Substitutions in a minibinder against a Solobacterium NUDIX hydrolase

The starting design is a 74-residue minibinder that rests two helices against its target, a NUDIX family hydrolase from Solobacterium. The target sequence used here may be a single domain of that protein. All structures and binding outcomes described below come from computation, and none has been measured.

Target sequence: MQYNHHVSVSGLIVNENDEVLLVKNAFRGWECPTGFVAEHESLQNALERIIFDETGVNVTILDLVGINKDLTFNNVNVDFICKYESGELVANGSSQEVKWVNKMDAKLMVKDALVHEMLQNMLYYRGKVGCWNFKKNPFEMIEKDVYPKI

Starting design: MIKVKKKHVNAIIYKKDGKYILNLIIKKTGEKPEYKTHEVISADHVEFLLAAYGIKDYKEILAVVEAFKEVASQ

This is the structural model for those sequences.
């Protein structure tokens, strides 16, 4: 039994026009900015670095809204909601395109089933933190909890 | 067996005993190379591992993913 895990972070970034920021991933399509946390790096620093590296924008992190486990790839993903602060959009080598979109369009543009579920959870955040466990190959939602229970 | 050589990653993909094996050399400027070996189960598992090891250029990732697909189709 091994205890090593990958850790990733994702952010739903909202601007003053109530738009959200999506990146086009070459393999998964449109999604929220996401990436891996390095050794000795805090979750918040990783998220700020990843968002800037992928999109050119600076953010303030507002809420932690999900902690999810990929049981197949052994990854813990943490979802945040962020406020846009500054910066002009720049796509880089990890993403094909970066775009501000309204929330309805974001729901239509995201095609990957898991990514769509995560986007919905972030868009409809009401102060409870999601705790999801899922498998891949094929995708299967195993548990879909929220906390606190009361 | 397929070998891929790119700026930030070298990969060897092969089938052994009914399993797919991915050998990686992760190359970072000014650092020692990192050597990784994984059993892989799918193209998206290959993509996941490369991203997790810090490979950011999607063209490099795609080259390794396509090599896996080639091995898996044999």
């Amino acid at each position: 039994m091994q205890y090593n895990h990958h850790v990733s972070v994702s952010g739903l970034i909202v601007n003053e026009n109530d738009e959200v920021l999506l990146v086009k991933n070459a393999f998964r399509g449109w999604e929220c900015p996401t990436g891996f946390v390095a050794e000795h790096e805090s979750l918040q620093n990783a998220l700020e670095r990843i968002i800037f590296d992928e999109t050119g924008v600076n953010v303030t992190i507002l809420d932690l809204v999900g902690i999810n486990k990929d049981l197949t790839f052994n990854n813990v993903n943490v979802d945040f909601i962020c406020k846009y602060e500054s910066g002009e959009l720049v796509a880089n080598g990890s993403s094909q395109e970066v775009k501000w979109v309204n929330k309805m369009d974001a729901k239509l543009m995201v095609k990957d089933a898991l990514v769509h579920e995560m986007l919905q959870n972030m868009l409809y955040y009401r102060g409870k933190v999601g705790c999801w466990n899922f498998k891949k190959n094929p995708f299967e939602m195993i548990e879909k909890d929220v906390y606190p229970k009361i | 067996m397929i070998k891929v050589k790119k700026k930030h990653v070298n990969a060897i993909i092969y089938k052994k005993d009914g399993k797919y094996i991915l050998n990686l050399i992760i190359k970072k400027t000014g650092e020692k190379p990192e050597y990784k070996t994984h059993e892989v189960i799918s193209a998206d598992h290959v993509e996941f591992l490369l991203a997790a090891y810090g490979i950011k250029d999607y063209k490099e990732i795609l080259a390794v993913v396509e090599a896996f697909k080639e091995v898996a189709s044999q």

On the binder's first helix, Phe48 lies among target His6, Phe36, Phe73 and Asn75, while Ala51 and Ala52 sit against target Phe36. Binder Ile41, Asp44 and His45 gather around target Phe73, and binder Ser42 and Asp44 hydrogen-bond to target Asn137. The target's Phe27 meets binder Glu47 from the first helix and Ile61 and Leu62 from the second, where Tyr58 also reaches the target's loops. Each round alters the current lead, initially this design, and is judged against it.

The first round, Ala51Ser, is predicted to be harmless, and the lead is unchanged. Serine rests on target Phe36 as alanine did, suggesting room for a small hydroxyl, although binder Tyr58 loses its backbone hydrogen bond to target Gly93.

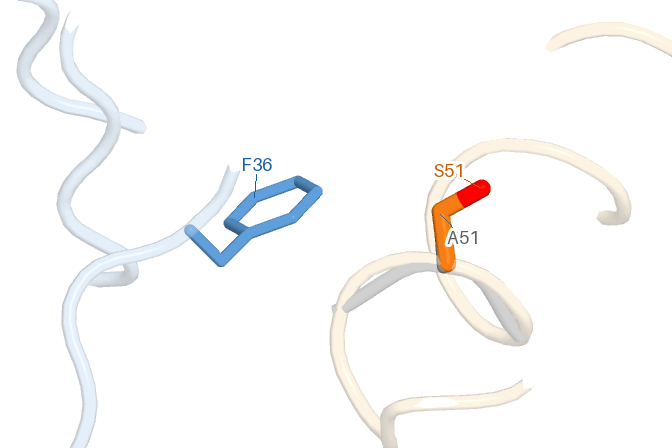
Ala51Ser beside target Phe36, with the old side chain in gray, the new one in orange and target residues in blue. Only one of the repeated predictions is pictured each time, with dashes for its possible hydrogen bonds; the text follows the consensus of the predictions, so the two can differ.

Leu49Met comes out about level in the prediction and is not kept. Both hydrophobic side chains only graze target His6 from the first helix, so the exchange probably matters little to the interface.

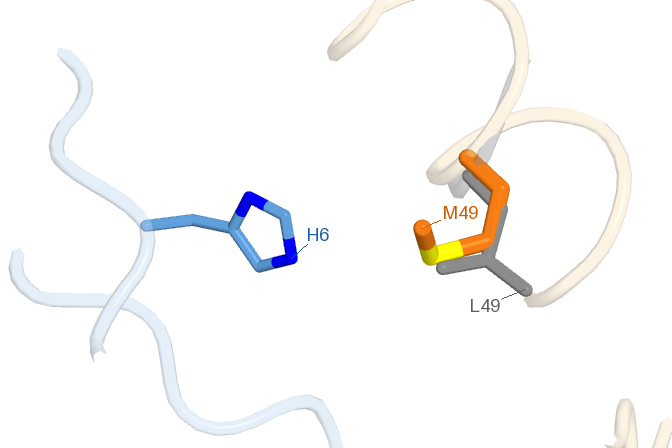
Leu49Met near target His6.

Ser42Ile + Asp44Gly + Phe48Tyr is predicted to destabilize the complex severely, and the model can no longer place the binder reliably. The substitutions remove both side chains that bonded to target Asn137, put a flexible glycine in the first helix and add a hydroxyl to the central ring. Their effects cannot be separated here.

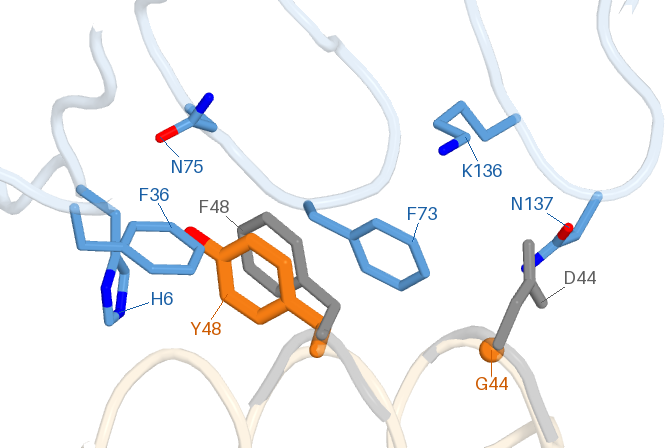
Phe48Tyr and Asp44Gly with target His6, Phe36, Phe73, Asn75, Lys136 and Asn137.

With Ala52Gly, the binder is less likely to bind, by the model. Alanine lay against target His6 and Phe36, whereas glycine forms a backbone hydrogen bond with that phenylalanine. The binder shifts, and its Asp44 loses the bond to target Asn137. The methyl group apparently helps to seat the helix.

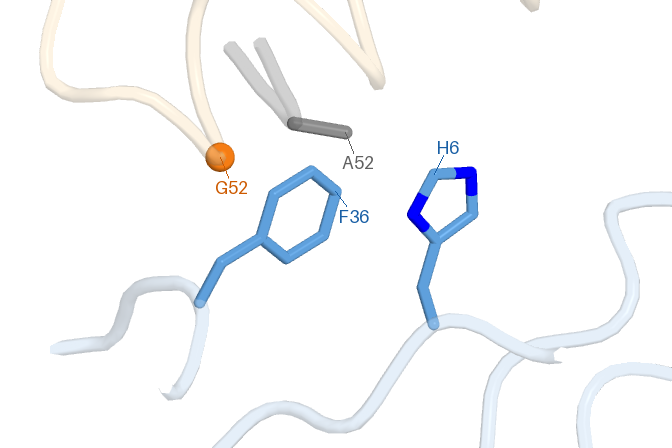
Ala52Gly with target His6 and Phe36.

Glu47Arg is predicted to be harmful. Arginine still lies against target Phe27, but the salt bridge to target Arg28 is gone, and binder Tyr58 loses contacts too. A positive charge where the target offers one of its own is a likely cause.

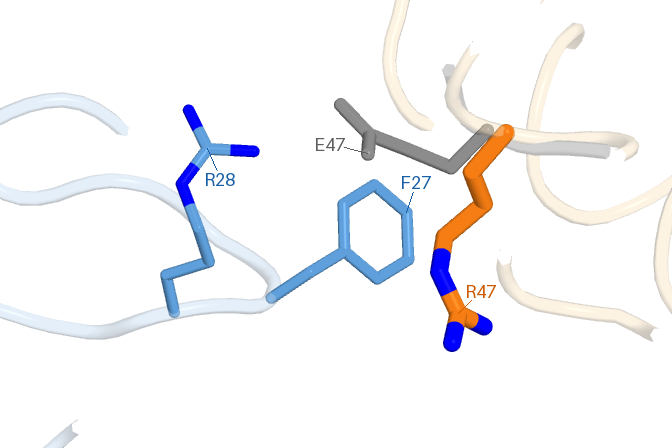
Glu47Arg with target Phe27 and Arg28.

Phe48Leu falls far behind in the prediction, leaving no dependable binding arrangement. Leucine is hydrophobic but smaller and not flat, so it presumably cannot replace the ring among target His6, Phe36, Phe73 and Asn75. As a lone substitution, it shows how much the model relies on this position.

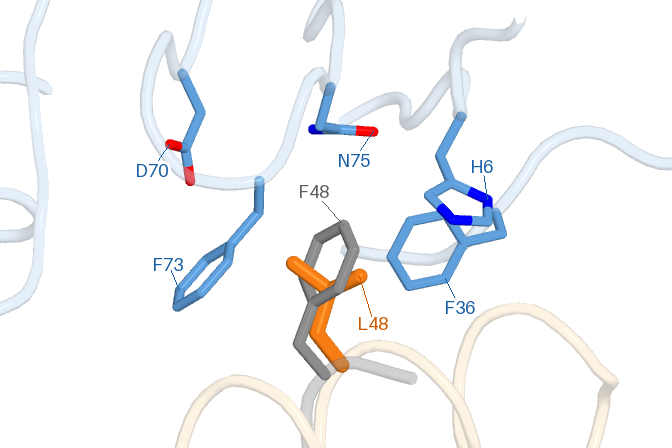
Phe48Leu with target His6, Phe36, Asp70, Phe73 and Asn75.

His45Tyr + Leu49Gln is predicted to be very harmful, and the binder's placement becomes uncertain. The histidine had touched target Phe73, and the leucine lay near target His6. A larger ring might crowd the first site, or a polar amide might suit the second poorly.

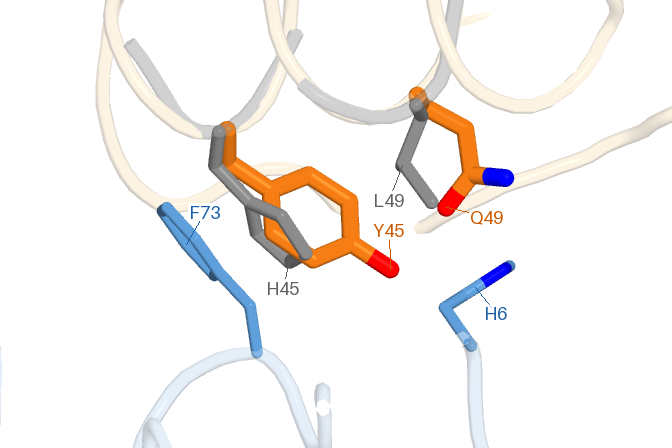
His45Tyr and Leu49Gln with target His6 and Phe73.

The model finds Ala52Lys + Leu62Ile much less likely to bind and settles on no clear complex. Lysine brings length and charge where a methyl met target His6 and Phe36, while isoleucine reshapes the second helix's contact with target Phe27. Crowding by lysine is plausible but is not tested alone.

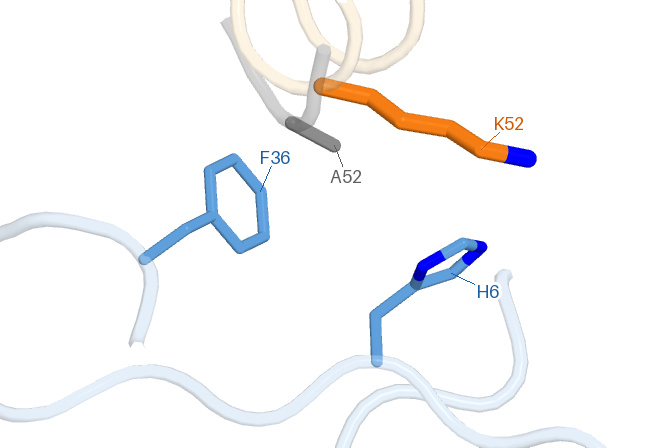
Ala52Lys with target His6 and Phe36.

Lys56Gln makes no appreciable difference to the prediction, so the starting design remains the current lead. This loop lysine formed a salt bridge with target Asp53 but also lay near the positive target Arg49. Glutamine gives up both attraction and repulsion, which may roughly cancel.

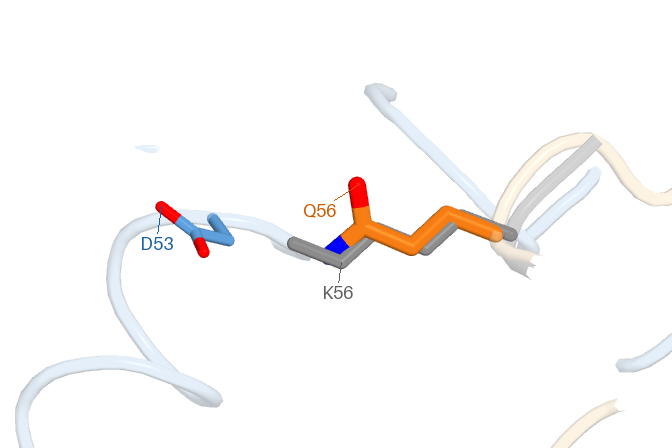
Lys56Gln near target Asp53.

Val4Leu + Phe48Tyr comes out behind in the prediction. Binder position 4, on a strand, has no lasting target contact either way. Tyrosine keeps the phenylalanine's neighbours and adds a hydrogen bond to target Asn75, so the contacts do not explain the setback. Because the complex survives, tyrosine alone probably did not cause the collapse in round three.

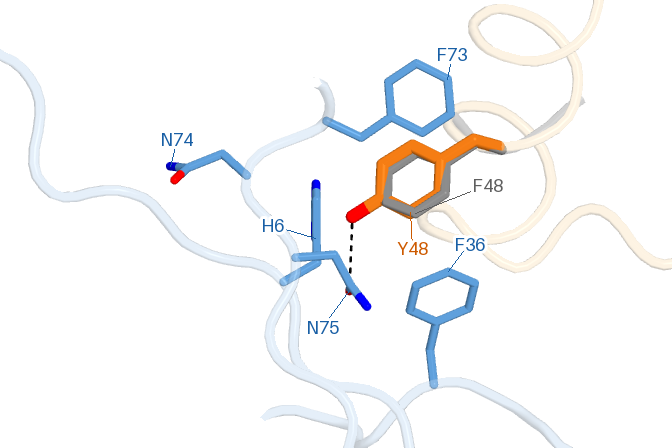
Phe48Tyr with target His6, Phe36, Phe73, Asn74 and Asn75.

Ile13Val + Tyr58Trp is predicted to stabilize the complex and becomes the current lead. Tryptophan retains the contacts with target Ala26 and Gln96 and the backbone bond to target Gly93, and extends to target Ser94 and Ser95. Binder Val65 also reaches target Phe27. The broader ring may cover these loops better, although a contribution from Val13, on a binder strand away from the target, cannot be excluded.

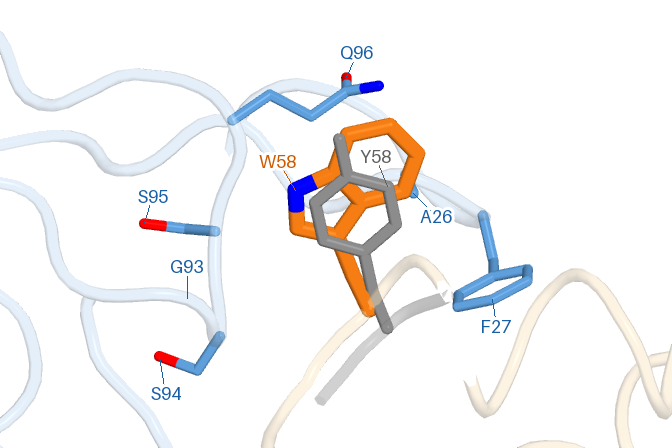
Tyr58Trp with target Ala26, Phe27, Gly93, Ser94, Ser95 and Gln96.

For Glu47His + Phe48Ile + Ala52Leu, the prediction is a strongly destabilized complex. Histidine makes a hydrogen bond to target Arg28 in place of the salt bridge, isoleucine keeps only target Phe73 among the ring's former partners, and leucine touches target His6 and Phe36. Binder Asp44 also loses its hold. The missing ring recalls Phe48Leu, but any of these substitutions may contribute.

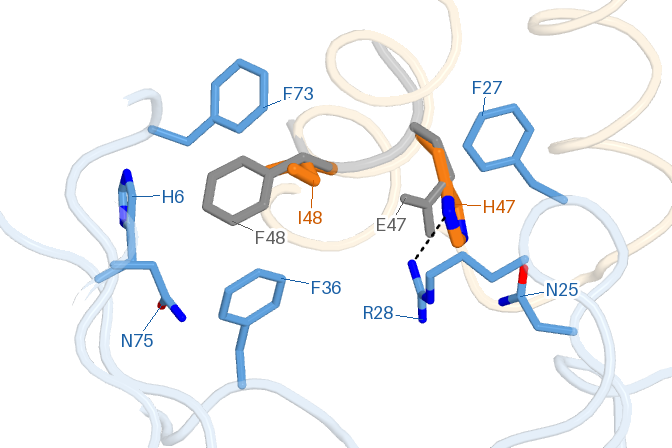
Phe48Ile and Glu47His with target His6, Phe27, Arg28, Phe36, Phe73 and Asn75.

Ile61Lys is predicted to be helpful and is carried forward. Lysine lies against target Phe27 as isoleucine did. Nearby, binder Trp58 gains packing with target Gly93, while binder Lys56 loses a backbone bond to target Ser94. Lysine's hydrocarbon stem may cover the ring while its charge stays in water, but the contacts leave the reason open.

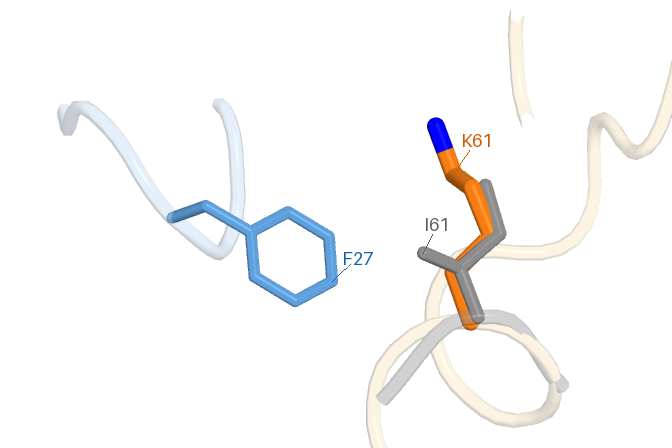
Ile61Lys beside target Phe27.

Phe48Gly + Lys61Met + Leu62Gln comes out far behind, with no reliable placement in the model. Glycine removes the central aromatic side chain entirely, and the other substitutions alter residues facing target Phe27. Given Phe48Leu, the empty site could be enough, though this round does not isolate it.

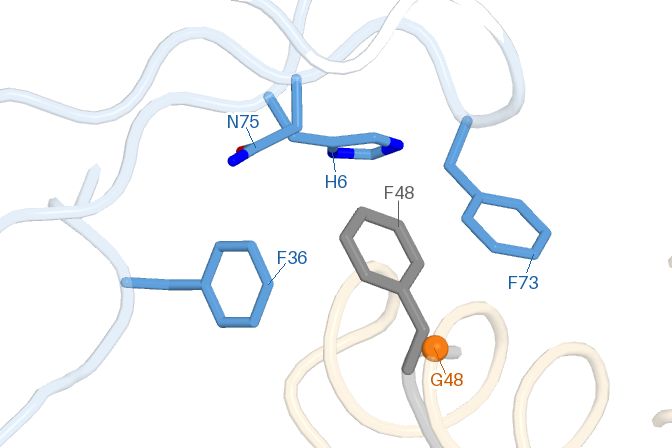
Phe48Gly with target His6, Phe36, Phe73 and Asn75.

Asp44Glu + His45Gln + Trp58Phe is much less likely to bind, according to the model. Glutamate keeps the bond to target Asn137 and adds a salt bridge to target Lys136, and glutamine still touches target Phe73. Phenylalanine, however, rests on target Ala26 and Phe27 and leaves the target loop from Gly93 to Gln96. That loss may outweigh the new salt bridge, though the blame cannot be apportioned.

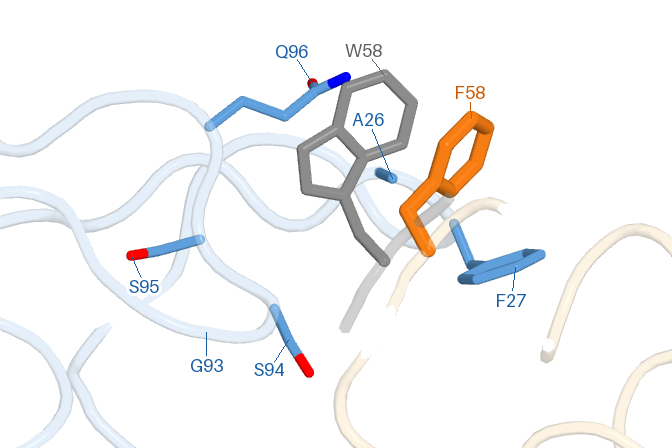
Trp58Phe with target Ala26, Phe27, Gly93, Ser94, Ser95 and Gln96.

Asp44Thr is predicted to be highly harmful. Threonine preserves the packing against target Phe73 but not the hydrogen bond to target Asn137. This suggests that aspartate's carboxylate matters, and threonine's branched shape may also suit the helix poorly.

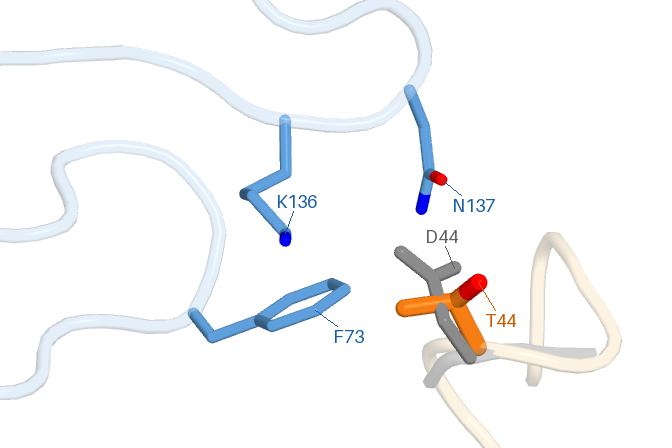
Asp44Thr with target Phe73, Lys136 and Asn137.

The prediction puts Glu47Phe + Asp57Gly + Lys61Leu far behind the current lead. Phenylalanine meets target Asn25 and Phe27 but cannot form the salt bridge to target Arg28. Binder Leu61 and Leu62 both lose touch with target Phe27, binder Asp44 loses its bond to target Asn137, and loop position 57 still just skims target Gly93. The added hydrophobic surface seems not to repay these losses.

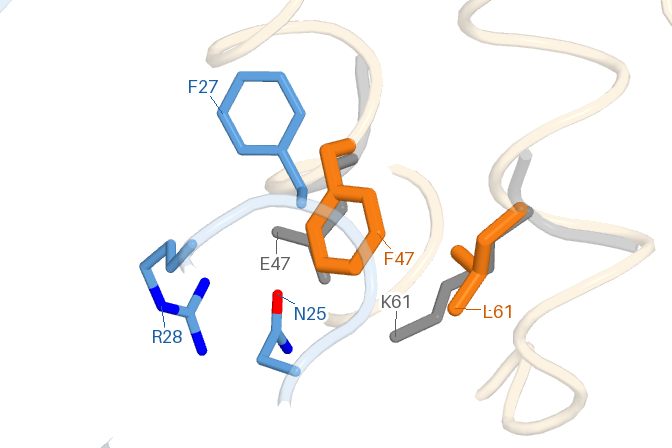
Glu47Phe and Lys61Leu with target Asn25, Phe27 and Arg28.

His38Asp + Ala51Ser + Asp57Asn comes out ahead in the prediction and becomes the current lead. Binder position 38, on a strand, makes no lasting target contact, Ser51 stays against target Phe36, and Asn57 only brushes target Gly93, as aspartate did. Binder Ala52 regains contact with target His6. Ala51Ser alone was neutral in the starting design, and these small contact changes do not explain the gain.

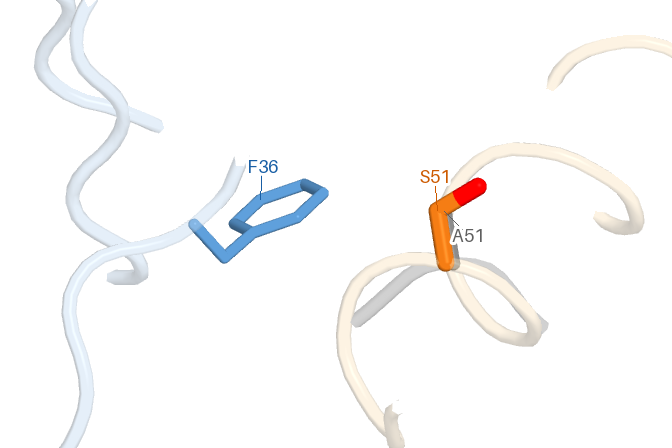
Ala51Ser beside target Phe36.

The best design overall therefore carries Ile13Val + His38Asp + Ala51Ser + Asp57Asn + Tyr58Trp + Ile61Lys. It is predicted to be far more likely to bind than the starting design, and its interface is modelled with confidence.

Final design: MIKVKKKHVNAIVYKKDGKYILNLIIKKTGEKPEYKTDEVISADHVEFLLSAYGIKNWKEKLAVVEAFKEVASQ

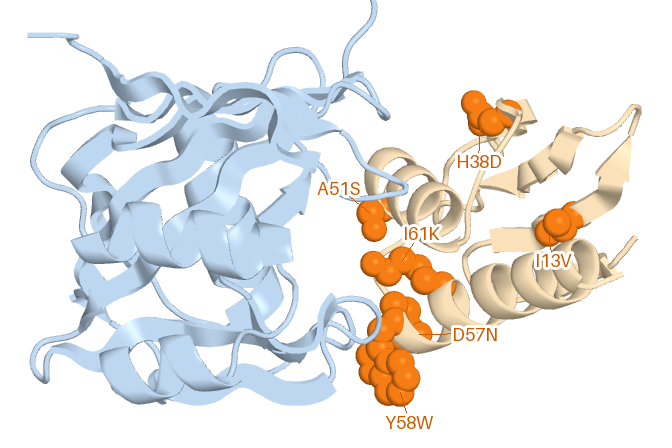
The final complex, with the target in pale blue, the binder in pale orange and the side chains that differ from the start as orange spheres.

Against this target, the predictions favor a phenylalanine at binder position 48, set among target His6, Phe36, Phe73 and Asn75. On the same helix they favor aspartate at 44 for target Asn137, glutamate at 47 for target Arg28, and small side chains against target Phe36: alanine or serine at 51, and alanine at 52. On the second helix they favor lysine at 61 beside target Phe27, with Leu62 retained, and a broad tryptophan at 58 over the target's Gly93 to Gln96 loop, though the tryptophan was never tested alone. Binder positions 49 and 56 tolerate methionine and glutamine respectively. The predictions argue against losing the ring at 48, reversing the charge at 47, or placing threonine at 44 or glycine at 52. Bulky residues at 52 and a smaller ring at 58 also look unpromising, although that evidence comes only from combined substitutions.